Interviewer: The target is a methylated-DNA--protein-cysteine methyltransferase from Candidatus Dojkabacteria, possibly just one domain of it: MSTASDAVFRSLRLVPKGRVVTYGQLASASGIKSARAVGRILHNNPNIETNPCHRVVFADGSLSESFAFGGFEAQYELLRSEGVFFSKNKVDLKISGYHFREVDGSPLS

The starting binder is a nanobody, numbered sequentially along its chain: DVQLVESGGGLVQPGGSLRLSCAASESIADILALAWYRQGPGEQRELVAVILPNGFQSYADSVKGRFTISRDNAKNMVYLLMSNLRPEDTAVYYCNRGRERPWGQGTQVTVSS

Predicted starting complex, target first:
Amino acid sequence: MSTASDAVFRSLRLVPKGRVVTYGQLASASGIKSARAVGRILHNNPNIETNPCHRVVFADGSLSESFAFGGFEAQYELLRSEGVFFSKNKVDLKISGYHFREVDGSPLS
Amino acid sequence: DVQLVESGGGLVQPGGSLRLSCAASESIADILALAWYRQGPGEQRELVAVILPNGFQSYADSVKGRFTISRDNAKNMVYLLMSNLRPEDTAVYYCNRGRERPWGQGTQVTVSS
Repeated sequence: MSTASDAVFRSLRLVPKGRVVTYGQLASASGIKSARAVGRILHNNPNIETNPCHRVVFADGSLSESFAFGGFEAQYELLRSEGVFFSKNKVDLKISGYHFREVDGSPLS
Repeated sequence: DVQLVESGGGLVQPGGSLRLSCAASESIADILALAWYRQGPGEQRELVAVILPNGFQSYADSVKGRFTISRDNAKNMVYLLMSNLRPEDTAVYYCNRGRERPWGQGTQVTVSS
């Protein structure tokens, strides 16, 4: 794995069951400039158990048709079973969104 | 660490059926995604089917309607029932809990007249 991949997966492991982050949030938390680069890294995720890539969604809360472990329907079922709240097939980020913390424990914007 | 061992491959005629088995060394009840992958000659390994703990199943377009994944948590088994087999289904089939390395040995399926 690349250094960028390691950073992305480290940040991803912080996202708890029942919460989600966006590709942009994950990119920012990982020091990666591009949400597209994060998407490529997640597509090559070796282990969903260790690295919960299903908890990463688009900025509007929509899910990925190309989700590596079974596409949209698999991602939806994984998130629903974890208690993630949906409105019209999109994750409600106000209810189910997660905010990474700064080194001092404050939320990342 | 869960060890996953594939079996049940073989030579089968087009239109035939075959059932692959995947034996786990430990409980699979809480594994989020159990899947079958395959790699044909000169091809990249591709996802074939996935099953979630709640029984949800998803399939690659190339096998929809012909293949069925199932799990038996009591026996720690995952199965792939393959029906109406075609020559393009020829591949080594792998069972995995993601894409975790190392991969098992796999089980060879050859569809040939």

Which part of the target matters here?

Designer: The site combines helix residues H43, N44, E73, A74, E77, L78 and R80 with loop residues N45 through E49 and A68 through G70. Every structure and binding outcome we discuss is computed, not measured. The starting nanobody has no reliable predicted placement on the target.

Interviewer: What does F56L do, in the binder's CDR2?

Designer: It ranks worse than the start, so F56 stays. Neither version settles into a trustworthy pose, so contacts can't explain the difference.

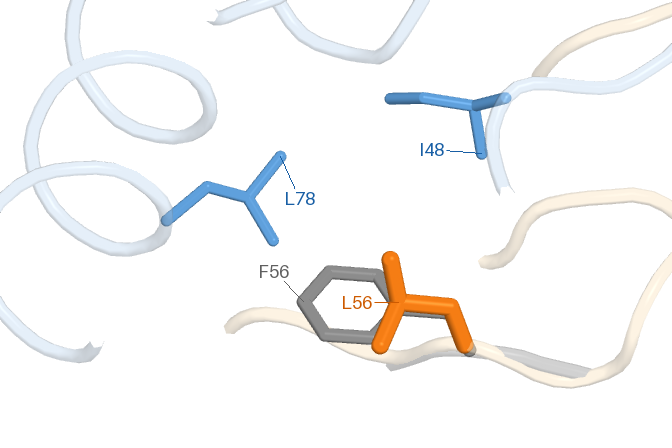
F56L near target I48 and L78, with the old binder laid onto the new pose, the old side chain gray, the new one orange and target residues blue. These views use one predicted model apiece and draw its polar contacts as dashes; the text goes by what most predictions agree on, which may be fewer bonds.

Interviewer: And R99Q, in CDR3?

Designer: That variant ranks far better and becomes the current lead. A well-defined pose appears, with Q99 hydrogen bonding to the backbone of target H43 and N45 and resting against N45 and F69. Glutamine's neutral amide can both donate and accept hydrogen bonds, and it probably fits this stretch of backbone better than a long, charged arginine.

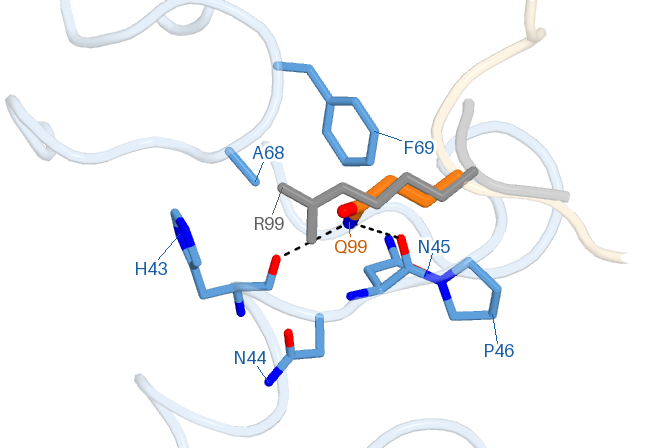
R99Q with target H43, N45, P46 and F69.

Interviewer: How about N54S, in CDR2?

Designer: It is predicted to be neutral, and N54 stays. Asparagine hydrogen bonds to target E77, whereas the shorter serine only grazes it. Meanwhile binder L52 gains packing against E77, which may offset the lost bond.

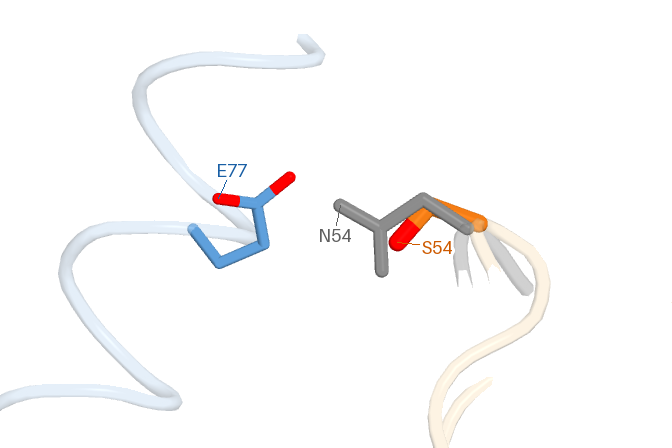
N54S with target E77.

Interviewer: What happens with L32F, in CDR1?

Designer: It comes out behind in the prediction. Leucine lies against target I48, E49 and L78, and its backbone hydrogen bonds to E49. With phenylalanine the pose becomes uncertain. Both are hydrophobic, so I suspect the flat, larger ring is the wrong shape for that space.

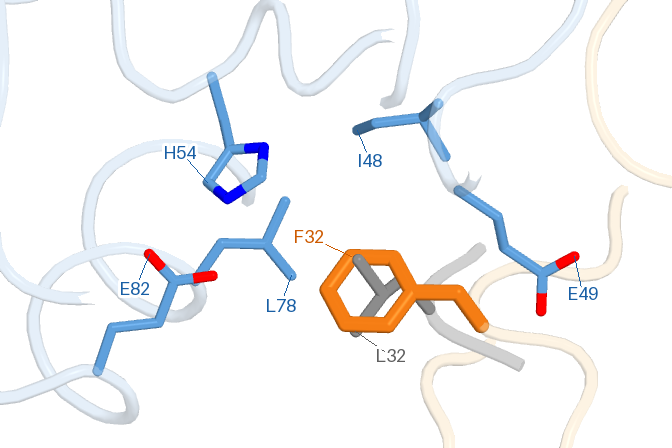
L32F with target I48, E49 and L78.

Interviewer: What about F56Y?

Designer: This variant is expected to be a weaker binder. In the current lead, F56 lies along the target helix at E73, A74 and E77. Tyrosine adds only a hydroxyl, yet the model no longer places the nanobody reliably. That polar tip may lack room or a partner.

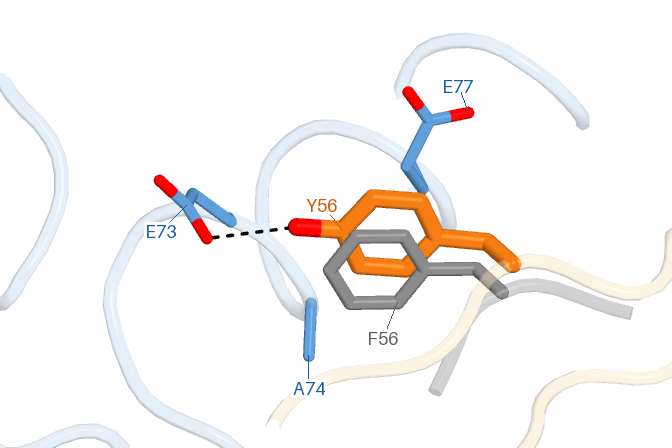
F56Y with target E73, A74 and E77.

Interviewer: How does G98L fare, in CDR3?

Designer: It ranks far worse. Glycine just brushes target F69, and with leucine there is no dependable pose. Light contact needn't mean spare room: glycine may let the loop approach closely, or bend as other residues can't.

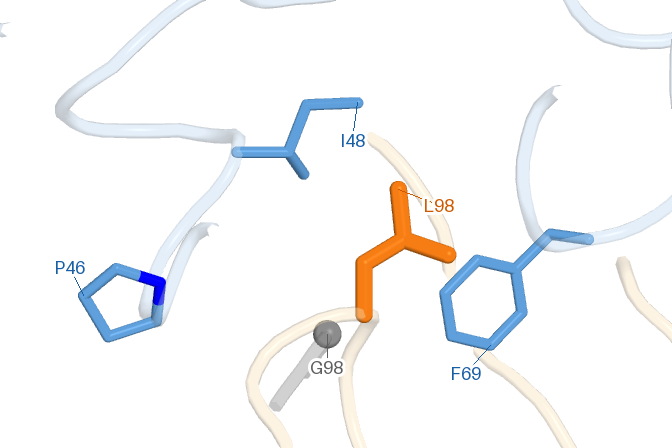
G98L with target P46, I48 and F69.

Interviewer: What does the model make of I31K, in CDR1?

Designer: It is predicted to bind much more weakly. Isoleucine makes only glancing contact with target E49. Lysine could in principle pair with that carboxylate, but the pose is left unresolved. Perhaps I31 supports the shape of its own loop, though the contacts don't settle it.

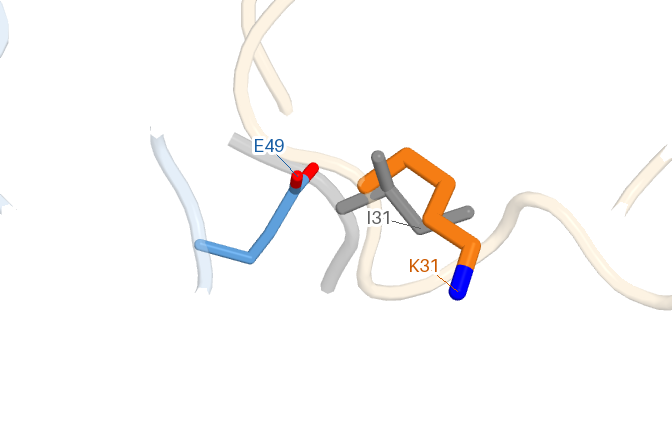
I31K with target E49.

Interviewer: And S58T, in CDR2?

Designer: It comes out ahead, joining Q99 in the current lead. Serine hydrogen bonds to the backbone of target G70, while threonine only lightly touches G70 and A74. Binder F56 also loses its packing on A74, so the contacts don't account for the gain. Threonine's branched side chain might steady the local backbone.

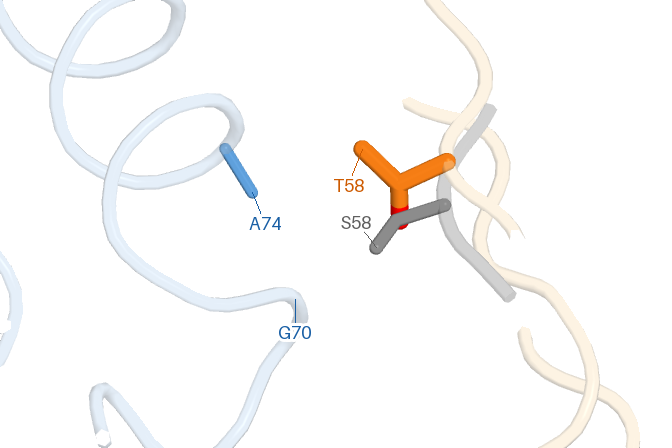
S58T with target G70 and A74.

Interviewer: What is the outcome for L32H?

Designer: It is predicted to be strongly deleterious. Leucine's fit against target I48, E49 and L78 gives way to an uncertain pose. Histidine is a ring, like phenylalanine, and polar as well, so it probably matches neither the shape nor the greasy character of I48 and L78.

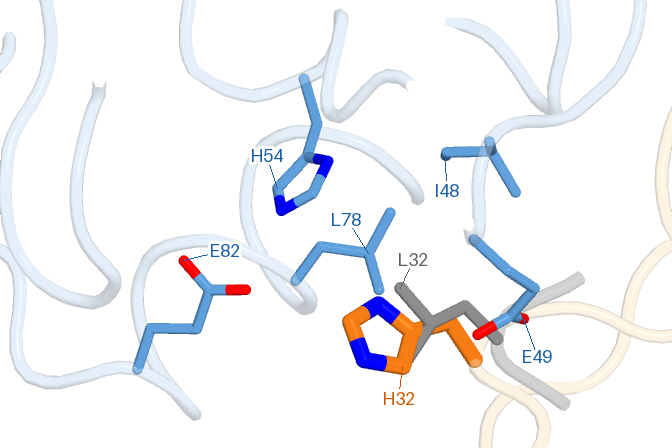
L32H with target I48, E49 and L78.

Interviewer: Where does F56N land?

Designer: Far behind the current lead in the prediction. Phenylalanine covers target E73 and E77. Asparagine keeps contact with E77 and adds a hydrogen bond to it, while binder T58 now meets E73, but these apparently can't replace the ring. Together with leucine and tyrosine, this suggests a preference for a plain aromatic surface, which can lie on the carbon stems of glutamates.

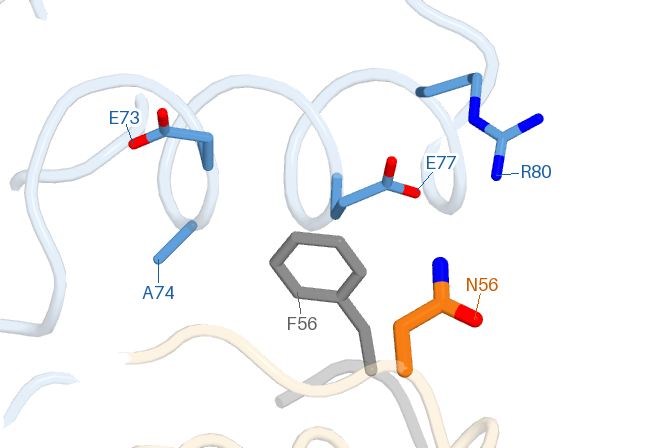
F56N with target E73, A74 and E77.

Interviewer: And G98T?

Designer: It is expected to be a much weaker binder. Glycine skims target P46 and F69, whereas threonine hydrogen bonds to the P46 backbone and presses against N47 and F69. Elsewhere, though, binder L32 loses its packing on target L78, and Q99 its packing on N45. The added bulk seems to shift the rest of the interface.

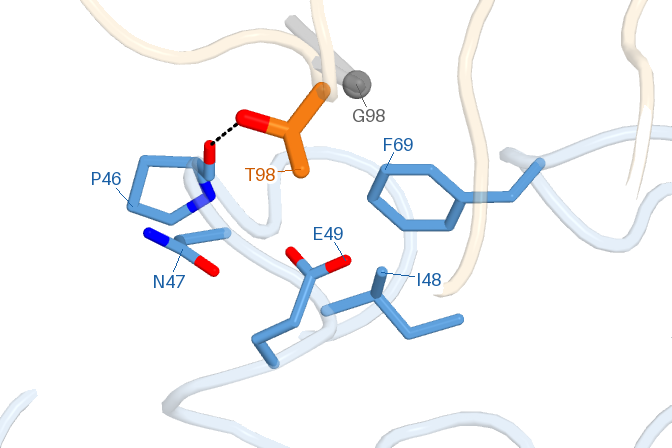
G98T with target P46, N47 and F69.

Interviewer: What about G98M?

Designer: That ranks far worse. Glycine's slight contact with target P46 and F69 is replaced by no clear binding mode. Methionine is flexible and unbranched, so branching alone is unlikely to explain the trouble with leucine and threonine.

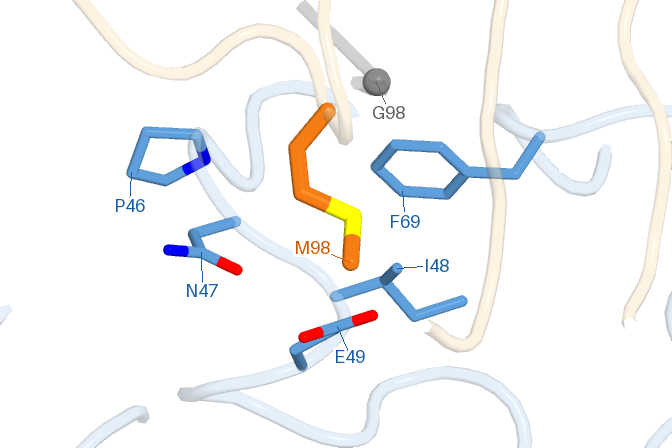
G98M with target P46, I48 and F69.

Interviewer: What does T58G do?

Designer: It is predicted to bind far more weakly. Threonine's light touch on target G70 and A74 disappears, and glycine makes no lasting contact. Over in CDR3, Q99 loses its packing on target N45, and E100 its hydrogen bond to N47. Those distant losses fit the idea that a side chain at 58 helps hold the binder in position.

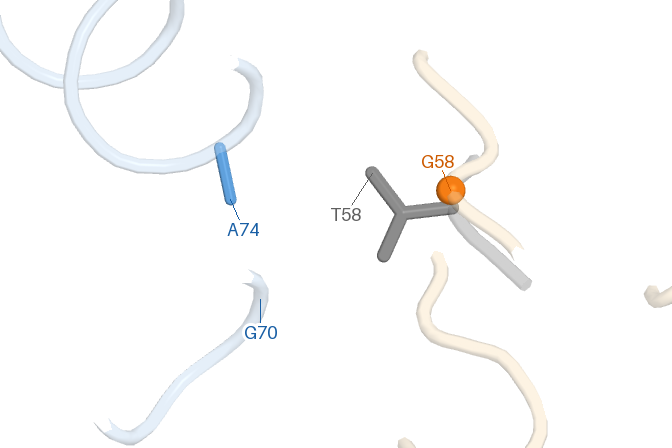
T58G with target G70 and A74.

Interviewer: How does G98D compare?

Designer: It comes out far behind in the prediction. Where glycine sits lightly by target P46 and F69, aspartate leaves the placement in doubt. Its charge may be unwelcome near target E49, but since uncharged replacements also fare badly, the simpler inference is that a side chain doesn't fit here.

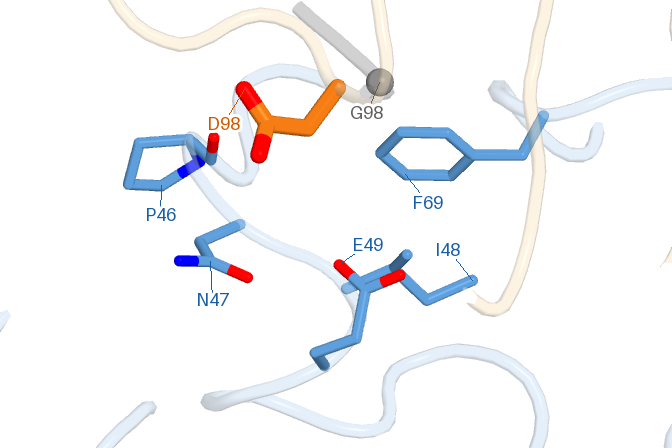
G98D with target P46, E49 and F69.

Interviewer: And V50T, in CDR2?

Designer: It ranks worse. Valine and threonine both just reach target F69 and G70, so the contacts show no cause. The two have nearly the same shape, and trading a methyl for a hydroxyl may be unfavorable beside the F69 ring.

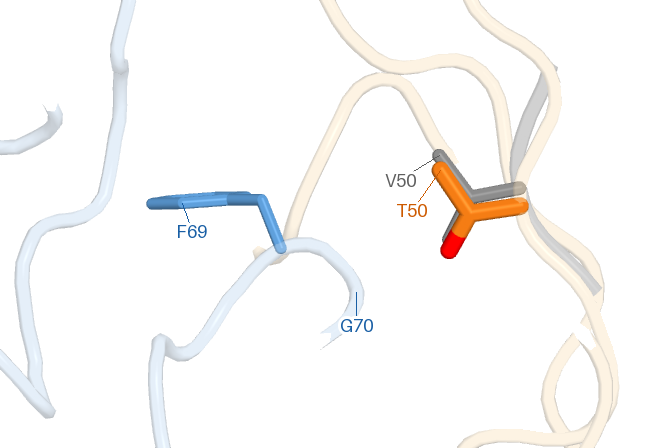
V50T with target F69 and G70.

Interviewer: What comes of R97N, in CDR3?

Designer: It is expected to bind much more weakly. Arginine forms a salt bridge with target E49, and with asparagine the model finds no convincing pose. The shorter, neutral side chain probably lacks both the reach and the charge to hold that glutamate.

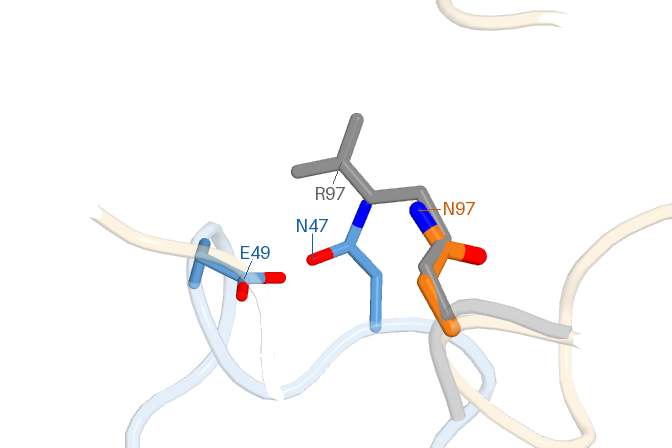
R97N near target N47 and E49, with the variant laid onto the earlier design's pose.

Interviewer: How about V50Y?

Designer: It is predicted to be highly deleterious. Valine hardly meets target F69 and G70, while tyrosine packs against both and hydrogen bonds to the A68 backbone. Binder Q99 also gains contact with target P46. The extra contacts don't explain the drop, though a large ring could strain the fit. With the threonine result, this points to a small, nonpolar residue at 50.

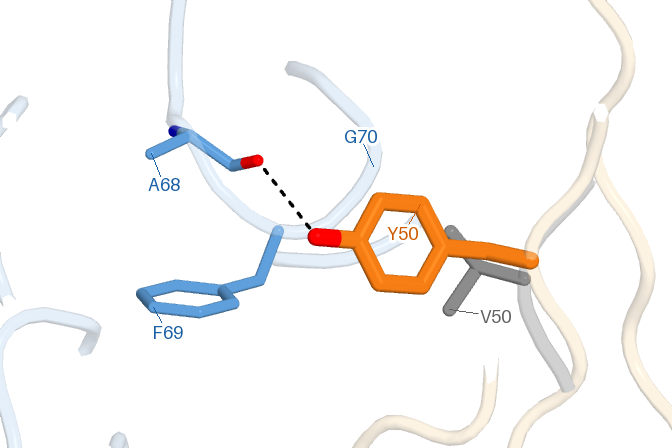
V50Y with target A68, F69 and G70.

Interviewer: And R97F?

Designer: It ranks far worse. The salt bridge to target E49 is no longer possible, and the pose becomes unreliable. Phenylalanine offers bulk and asparagine offers polarity, but neither stands in for arginine, which suggests that a positive charge on a long side chain is what matters.

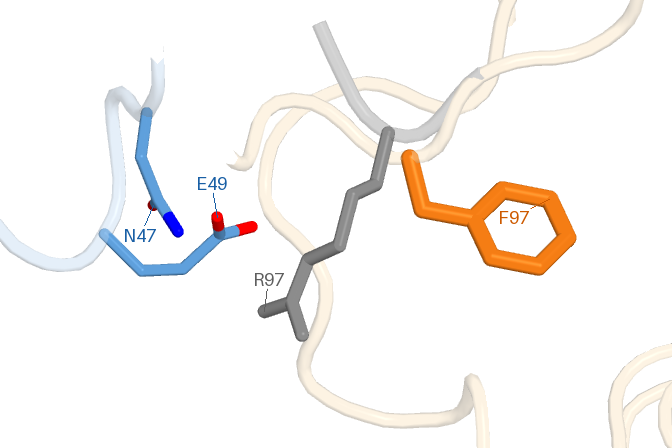
R97F near target N47 and E49, with the variant laid onto the earlier design's pose.

Interviewer: What does A33L do, in CDR1?

Designer: It is predicted to bind more tightly and becomes the current lead. Alanine packs only on target F69, while leucine reaches both F69 and I48. Binder L32 gives up its contact with I48, but framework L47 gains packing on target F69, and Q99 on P46. The larger side chain appears to fill out a hydrophobic cluster.

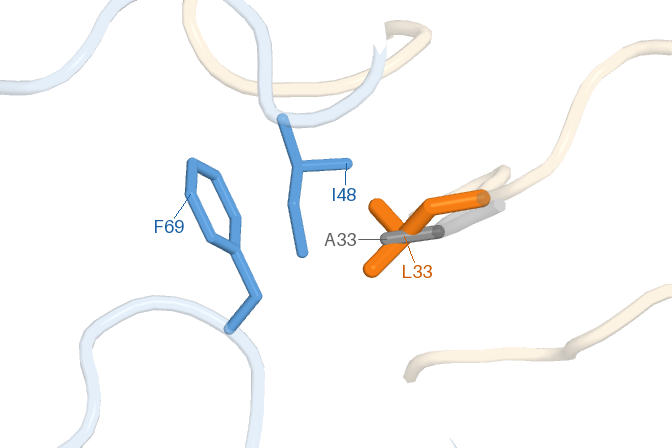
A33L with target I48 and F69.

Interviewer: Where does that leave the design?

Designer: The best variant overall carries R99Q, S58T and A33L. It ranks far better than the start and has a confidently predicted interface. Its sequence is: DVQLVESGGGLVQPGGSLRLSCAASESIADILLLAWYRQGPGEQRELVAVILPNGFQTYADSVKGRFTISRDNAKNMVYLLMSNLRPEDTAVYYCNRGQERPWGQGTQVTVSS

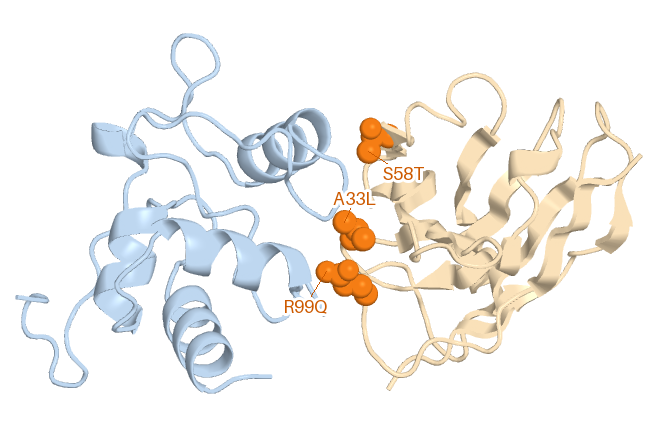
The whole final complex, with the target pale blue, the binder pale orange and the side chains that differ from the start as orange spheres.

Interviewer: So what does this target want from a binder?

Designer: The predictions favor well-fitted hydrophobic side chains over target I48, F69 and L78. Binder L33 covers I48 and F69, L47 joins it on F69, and L32 and L52 meet L78. Along the helix they favor phenylalanine at 56, lying on target E73, A74 and E77, and threonine at 58, against G70. Binder N54 hydrogen bonds to E77, although serine does about as well there.

Along the target's H43 to E49 stretch, they favor specific polar partners. Glutamine at 99, the swap behind the largest predicted gain, bonds to the backbone of H43, N45 and P46. Binder E100 bonds to the P46 backbone and to N47, and arginine at 97 pairs with E49.

They also favor keeping glycine at 98, valine at 50 and isoleucine at 31, little as these touch the target. The swaps to avoid are rings at 32, a smaller or more polar residue at 56, glycine at 58, loss of the charge at 97 and added bulk at 50 or 98. A new hydrogen bond is a poor guide by itself: F56N, G98T and V50Y each make one, and each is predicted to bind far more weakly.